# Nanobody mutations against a Shewanella Knr4/Smi1-like protein

The target is a Knr4/Smi1-like domain-containing protein from Shewanella.

Target sequence: MDMVNEMIAQMSSYWSTPKVAIHRGAEIPFKLRCSFFDGVEEYRLSGITANLPLEAKEFYLATDGATLFKDDKYGQWGLKIYCLDEIADATNRYQSERISDALEGDLIIGEFVGDSDYLLLRCNLKSADFGSVVIVSAIDSRIDWDVVAADLGIFLRKFNSFQGDKYWEIT

Starting nanobody, numbered sequentially along the chain: QVQLQESGGGLVQPGGSLRLSCAASGFPIIFNLMRWYRQAPGEEREFVAFIKGLGGKTNYADSVKGRFTISRDNGKNTLYLQMNSLKPEDTAVYFCVASRGAGKQSWGQGTQVTVSS

Predicted starting complex, target first:
């Protein structure tokens, strides 16, 4: 089982019902939950981009989007990973909003509900950063954005191990 | 119903201090990116400061760095802007803004700050 499917299985096993989470040594004041969906058929993957990294293919074959570590009371925290049909519109909005920051191969695959950050996947085969996961900061220019994982599988493992905390923001 | 209510504005002499408050209702601010913006007459809205949810990372516009402090009290569900060493250039309506996800924002009505001798 690849790391993406392993992480989906682990999150589905534990976080399918709301649970207490510890962020930075303290209980946060709300319980968190992960939700997953049916996977897409393989033929639909070619409609997103010519250069989708393997880990993203594995993810969408397993689940068409997800809500990760969503708070159980207000629905105002967590990571929404977009379903396939949402990615093109999200990427186009990002490109128009962030003209000076956007690069070829940027694919917006999610958003952090509580703040205005996005989850970005690097999809340029000619770039050394192909497959890496980047956080689009709502306030900072690209030079200050965090590269948070080498691939989506590693991102899911780290994000799960920190119980949905933004581990790249911990000093 | 989501609401943001600013208070604490007023008239102050140069070099003085004010503390702005923004009381939030309808949602807990602990999760949200919270910001202060300001707008002087005839000017575009200008970013002043932000504080991120959980963890509380902050940043400031260069024009206010070292003089203004953004903070929040999660127990009172209130955002603050402590403004010290005020200058005439700080005269503006100050707005509290909450990020709401999916490109949505909630804005307060603003509070007037006037720095004049």

All structures and binding changes here are computed predictions, not laboratory measurements.

## P28I

Is the P28I mutant predicted to bind worse than the starting design?

Result: No, far better, and it becomes the incumbent. In CDR1, P28 rests against target F30 and Y74. Isoleucine keeps both, reaches target P29 and makes a backbone hydrogen bond to target Q76. Binder F31 also gains target P29, and binder N32 bonds to target Q76. Replacing proline probably frees the backbone while preserving a hydrophobic fit.

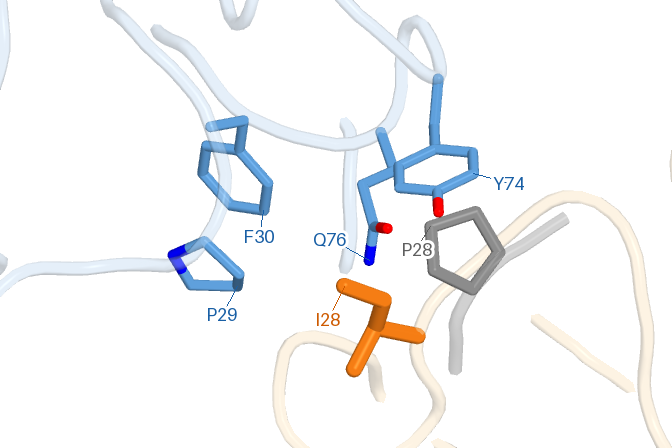
P28I beside target P29, F30, Y74 and Q76, with the old side chain gray, the new one orange and target residues blue. Throughout, dashed lines are the polar contacts of just the one model drawn; the description keeps to bonds found in a majority of the models.

## K57W

What is the predicted binding outcome of K57W?

Result: A large reduction, so the incumbent stays. K57 in CDR2 lies against target I139 and forms a salt bridge with target D140. Tryptophan cannot supply that charge, a plausible cause, but the mutant's placement is too uncertain to read new contacts.

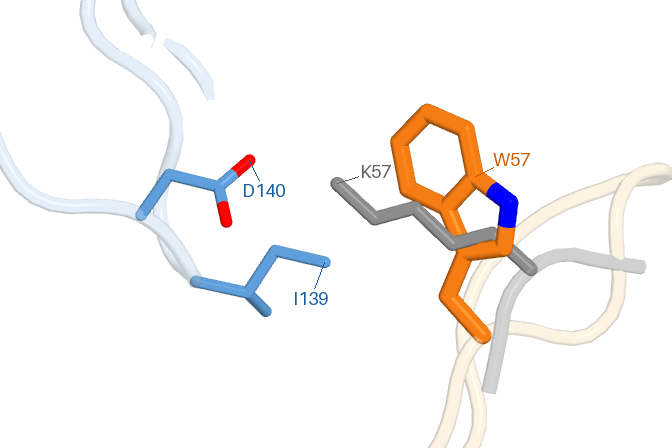
K57W with target I139 and D140.

## G101Y

If we introduce G101Y, should we expect the binder to improve?

Result: No, expect a decline, and G101 is kept. This CDR3 glycine hydrogen-bonds through its backbone to target S116 and the backbone of target V113. Tyrosine leans on V113 but loses both bonds, suggesting that its ring hinders the main chain's close approach.

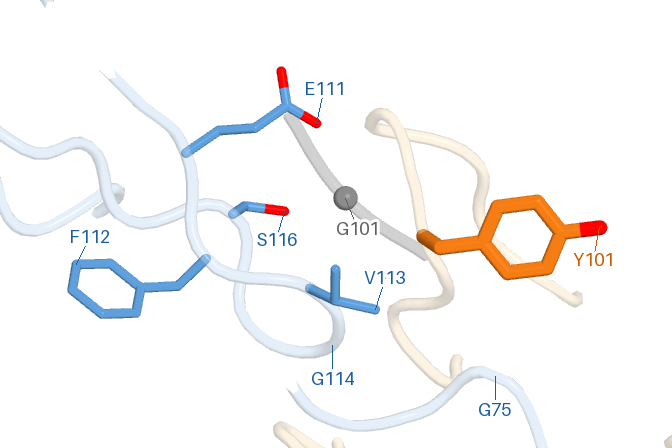
G101Y with target E111, V113, G114 and S116.

## K52Q

What happens to binding in the K52Q mutant?

Result: It is predicted to fall sharply, so K52 stays. This CDR2 lysine touches target D115 and I139 and forms salt bridges with target D117 and E169. Glutamine offers only a hydrogen bond to E169, although binder L54 gains contact with target W77. This acidic patch appears to need a positive charge.

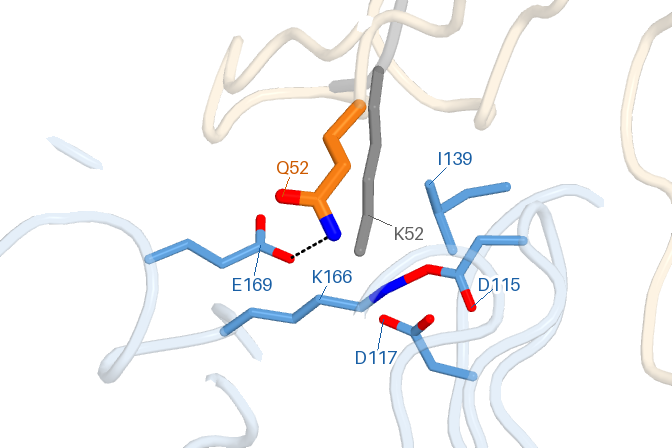
K52Q with target D115, D117, I139 and E169.

## G26K + F31Y + A102P

Is G26K + F31Y + A102P predicted to bind worse than the incumbent?

Result: No, better, and all three mutations carry forward. In CDR1, K26 lies against target Y74, which glycine only grazed. Y31 keeps the phenylalanine's contacts with target P29, F30 and W77 but leaves target I28.

In CDR3, P102 adds target S116 to alanine's contacts with target E111 and Y118. Binder R100 gains a hydrogen bond to the target Y74 backbone, and binder K104 a salt bridge to target E111. Proline may steady the loop, but this mutant cannot apportion credit.

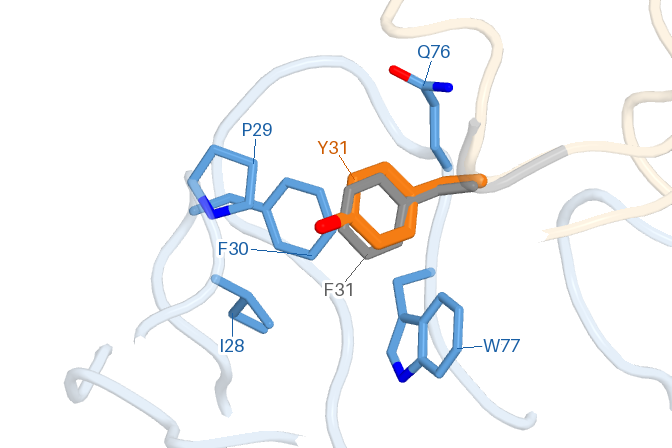
F31Y with target I28, P29, F30 and W77.

## Y31W + K104G

What is the predicted binding outcome of Y31W + K104G?

Result: A large reduction, and neither is kept. The bigger ring at 31 retains tyrosine's partners and adds target H23 and I28, while glycine at 104 gives up the salt bridge to target E111. Binder N32 and G101 gain hydrogen bonds, and binder K52 loses its packing against target D115. Lost charge, a looser CDR3 or the bulkier ring could each be responsible.

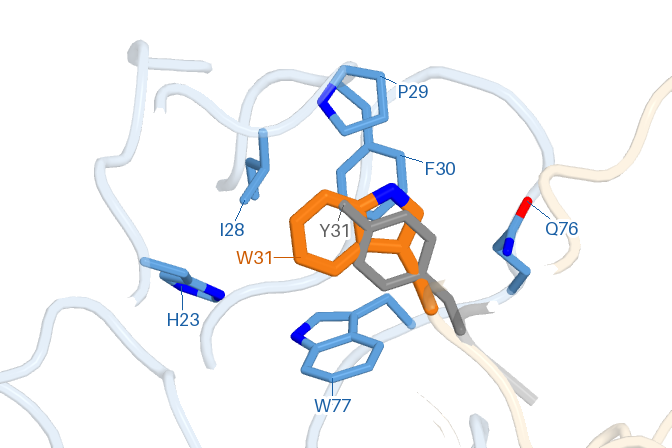
Y31W with target H23, I28, P29, F30 and W77.

## P102N

If we introduce P102N, should we expect the binder to improve?

Result: No, expect a steep decline, so P102 stays. Asparagine still meets target E111, adding a backbone hydrogen bond, but leaves target S116 and Y118. Binder G101 loses its bond to target S116, and binder K104 its salt bridge. Losses on both sides suggest that proline's rigid ring positions its neighbours.

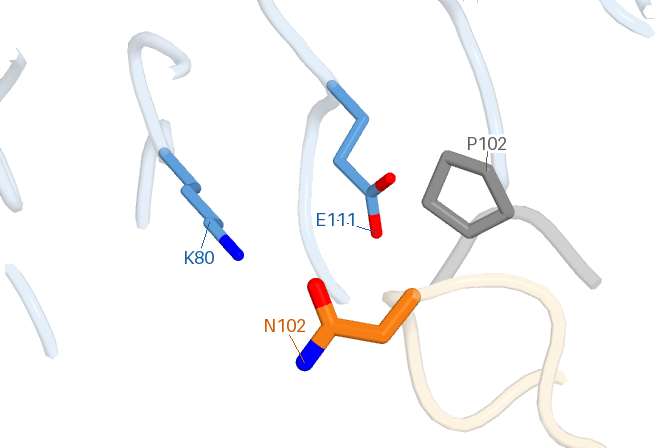
P102N with target K80 and E111, the old binder laid onto the new pose.

## F27I + N32T + L33N

What happens to binding in the F27I + N32T + L33N mutant?

Result: It is predicted to go down, and the incumbent stands. These CDR1 mutations preserve contact with target Q76, by packing at 27 and a hydrogen bond at 32. However, T32 loses asparagine's hold on target G114. N33 still touches target D115 but loses leucine's backbone bond to G114 and its contact with target I139. Loosening around G114 is a plausible cause, though no mutation is isolated.

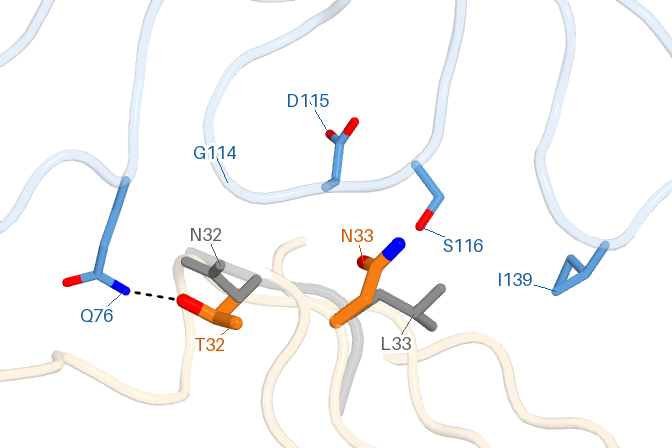
L33N and N32T with target Q76, G114, D115 and I139.

## P102A

Is the P102A mutant predicted to bind worse than the incumbent?

Result: Yes, worse, so proline remains. Alanine only brushes target E111, whereas proline fits against target E111, S116 and Y118. This reversion isolates one of the three mutations adopted together and supports a contribution from P102, probably through both packing and stiffness.

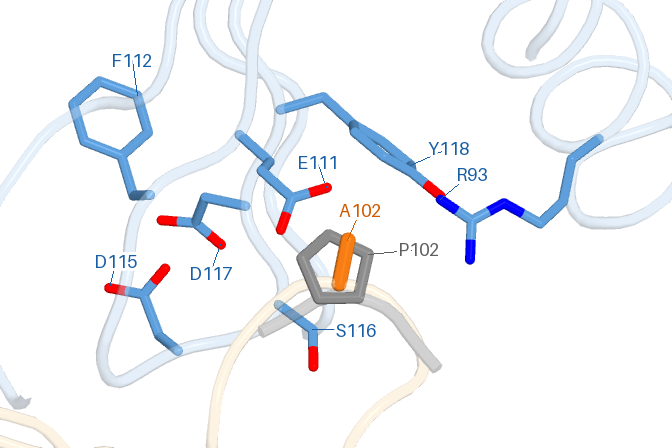
P102A with target E111, S116 and Y118.

## G53S + S99A

What is the predicted binding outcome of G53S + S99A?

Result: An improvement, and this becomes the incumbent. In CDR2, G53 has no stable partner, while serine hydrogen-bonds to target D115 through both backbone and side chain. In CDR3, A99 gives up serine's bond to target S116 and only skims the surface. Binder L33 gains a backbone bond to target D115, and binder G101 regains one to target V113. Anchoring D115 may outweigh the lost bond, but neither mutation is tested alone.

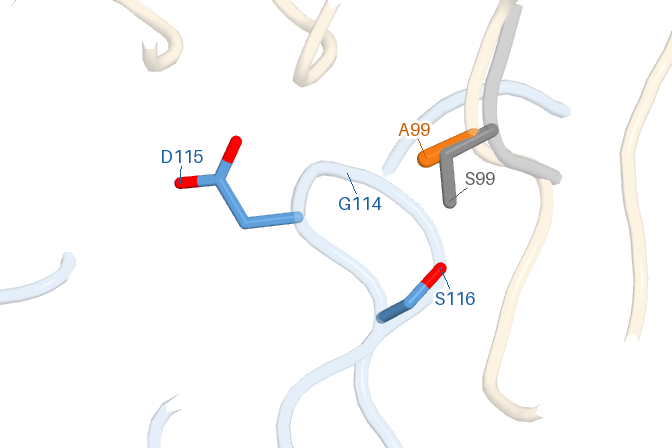
S99A with target G114, D115 and S116.

## S53P + K57S

If we introduce S53P + K57S, should we expect the binder to improve?

Result: No, expect a decline, and both are discarded. Proline has neither a hydroxyl nor a backbone NH, and the bonds from 53 to target D115 disappear. Serine at 57 loses the salt bridge to target D140, and binder K52 loses its bridge to target E169. Either mutation could weaken the hold on this acidic surface.

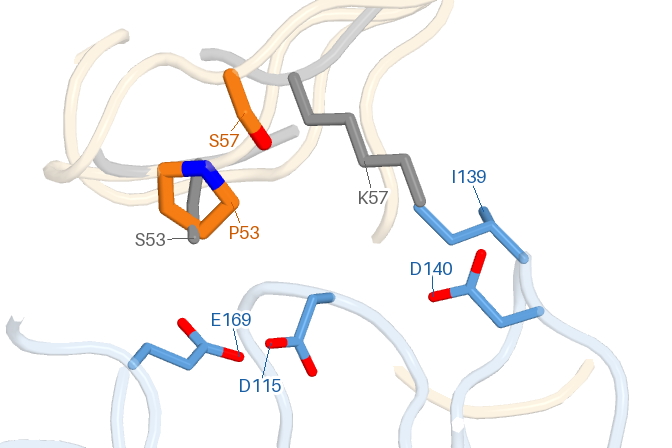
S53P and K57S with target D115, I139, D140 and E169.

## L54Y + R100W + G101K

What happens to binding in the L54Y + R100W + G101K mutant?

Result: It is expected to drop, leaving the incumbent in place. In CDR2, Y54 keeps leucine's contact with target R24 and adds target W77. W100 trades a bond to the target Y74 backbone for contact with target G75 and Q76 and a backbone bond to target G114. K101 gains a salt bridge to target E111 but loses the backbone bond to target V113. Binder I28, N32 and L33 all lose contacts, so the added bulk may unsettle CDR1.

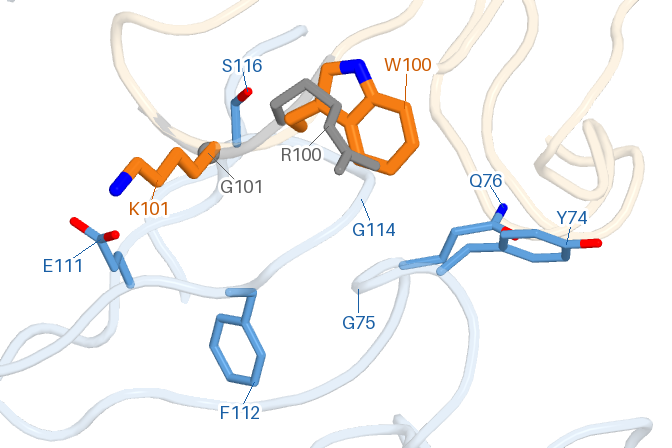
R100W and G101K with target Y74, G75, Q76, E111 and G114.

## F27W

Is the F27W mutant predicted to bind worse than the incumbent?

Result: Yes, worse, and F27 stays. Tryptophan keeps phenylalanine's contact with target Q76 and adds packing and a hydrogen bond at target Y74. Meanwhile, binder I28 leaves target F30, binder N32 loses packing against target G114, and binder G101 loses its bond to target V113. The local gain seems to cost fit elsewhere.

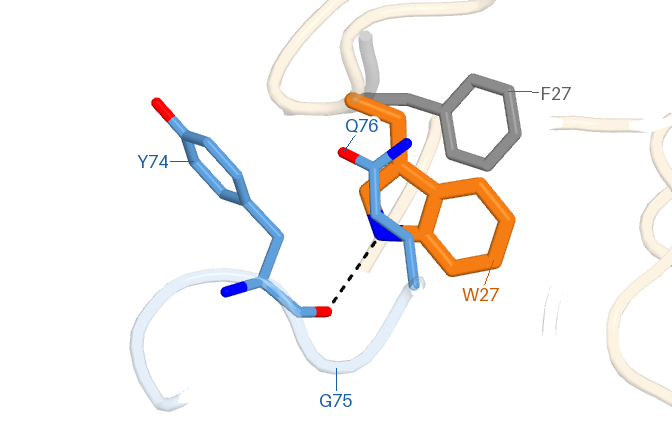
F27W with target Y74, G75 and Q76.

## Y31F + R100N

What is the predicted binding outcome of Y31F + R100N?

Result: A large reduction, so neither carries forward. The mutant removes the hydroxyl from the ring beside target P29, F30 and W77, and replaces the long, charged arginine that bonds to the target Y74 backbone. It cannot be placed reliably on the target, so contacts do not explain the loss.

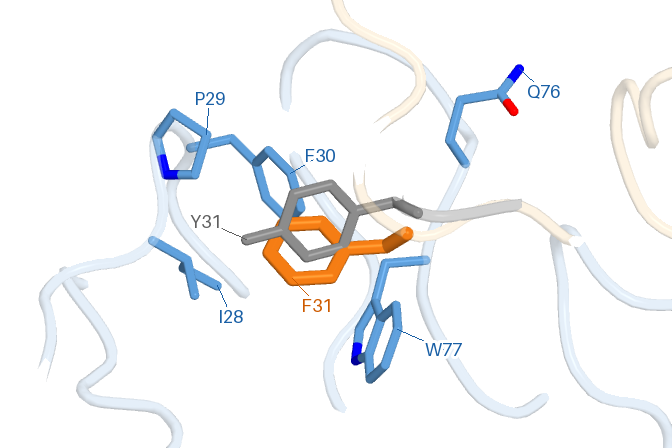
Y31F with target P29, F30, Q76 and W77.

## K26G + L33D + S53G

If we introduce K26G + L33D + S53G, should we expect the binder to improve?

Result: No, expect a decline, and the incumbent holds. Glycine at 26 nearly loses target Y74, and glycine at 53 loses the bonds to target D115. D33 keeps the backbone bond to target G114 but leaves target I139 and puts a negative charge beside D115. Repulsion is plausible, though inseparable here from the two reversions.

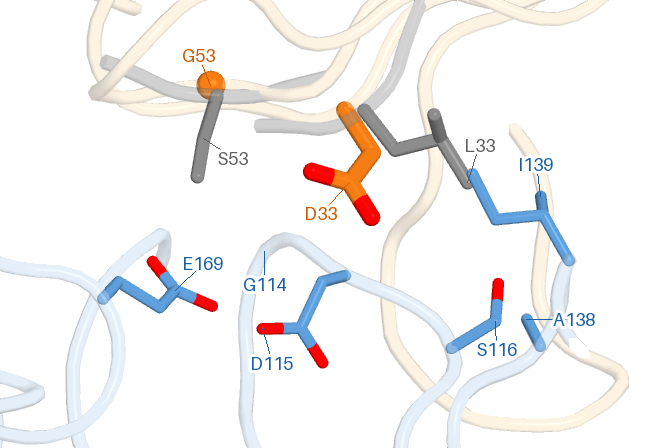
L33D and S53G with target G114, D115 and I139.

## K52R + P102L

What happens to binding in the K52R + P102L mutant?

Result: It is predicted to go down, and neither mutation is kept. Arginine retains lysine's salt bridges, now with target D115 and E169, and adds target D117. Leucine at 102 only grazes target Y82 and E111, while binder G101 loses its backbone bonds and binder K104 its salt bridge. The other replacements of P102 make leucine the likelier cause, leaving arginine's own effect unknown.

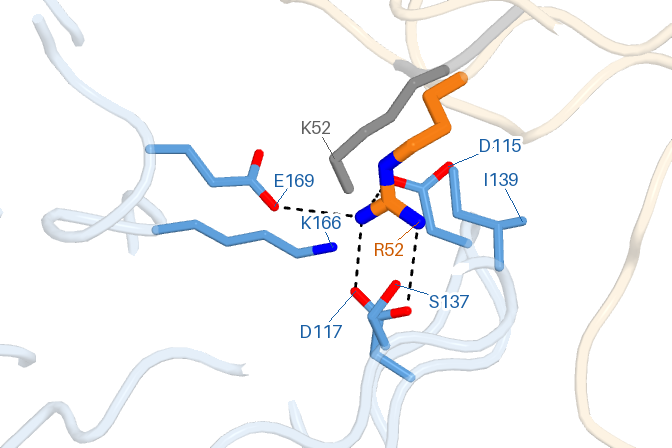
K52R with target D115, D117, I139, K166 and E169.

## S53R

Is the S53R mutant predicted to bind worse than the incumbent?

Result: Yes, worse, so S53 stays. Arginine replaces serine's hydrogen bonds to target D115 with a salt bridge, and reaches target W77 and the backbones of target Q76 and V113. It also approaches the positive target K166, while binder L33 loses target I139 and its backbone bond to D115, and binder L54 leaves target R24. Crowding and repulsion may outweigh the gains.

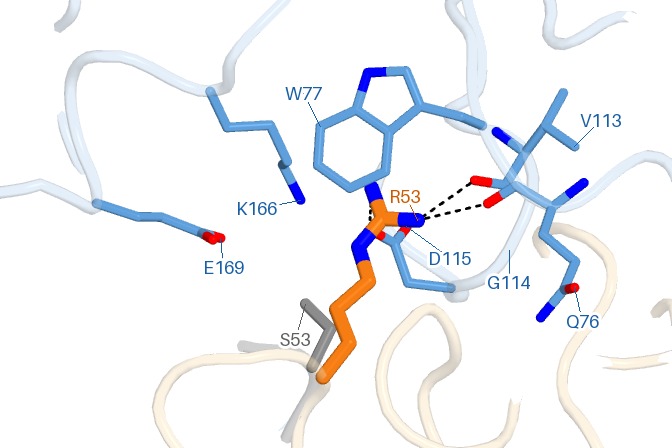
S53R with target Q76, W77, V113, D115 and K166.

## F27I + Y31F + K52L

What is the predicted binding outcome of F27I + Y31F + K52L?

Result: A large reduction, and the incumbent stays. The mutations remove the ring beside target Q76, the hydroxyl at 31 and the charge paired with target D115 and E169. The modelled complex is too uncertain to interpret. Losing that charge fits the K52Q result, but the other mutations each appear in another mutant predicted to bind worse.

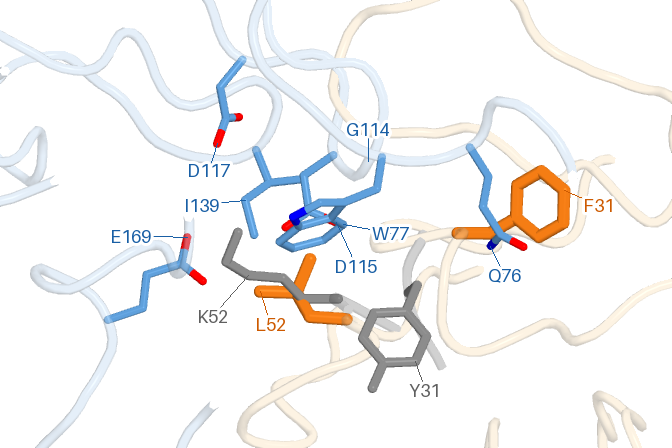
K52L and Y31F with target W77, D115, D117 and E169, the mutant laid onto the earlier design's pose.

## The final design

The best design is P28I + G26K + F31Y + A102P + G53S + S99A. It is predicted to bind far better than the start, with a confidently modelled interface.

Final sequence: QVQLQESGGGLVQPGGSLRLSCAASKFIIIYNLMRWYRQAPGEEREFVAFIKSLGGKTNYADSVKGRFTISRDNGKNTLYLQMNSLKPEDTAVYFCVAARGPGKQSWGQGTQVTVSS

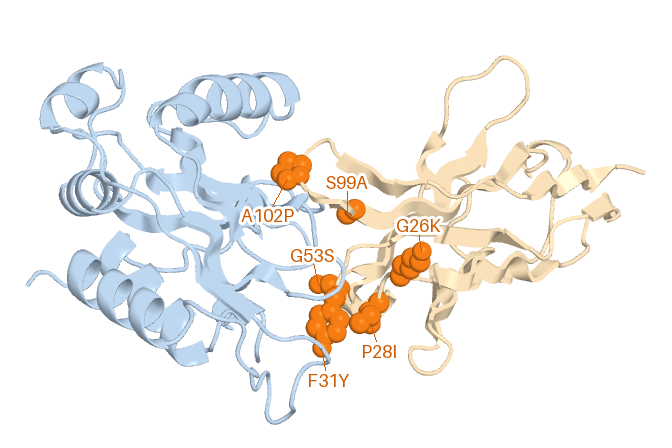
The final complex, with the target pale blue, the binder pale orange and side chains that differ from the start as orange spheres.

## What this target wants from a binder

In CDR1, the predictions favor hydrophobic and aromatic side chains against target P29, F30, Y74 and W77. Binder I28 has the clearest support, accompanied by K26, F27 and Y31. Binder N32 and L33 hold the target loop around G114, though their evidence comes from combined mutations.

In CDR2, they favor positive charge at binder 52 and 57, facing target D115, E169 and D140, and a small hydrogen-bond donor at binder 53. In CDR3, they favor glycine at 101 and proline at 102, flanked by R100 reaching target Y74 and K104 pairing with target E111.

The predictions argue against neutralizing binder K52 or K57, replacing P102, or adding bulk at 27, 53 or 101, and more tentatively against an acidic residue beside target D115. Larger side chains often gain contacts of their own here while neighbouring packing and backbone hydrogen bonds are lost, and predicted binding falls.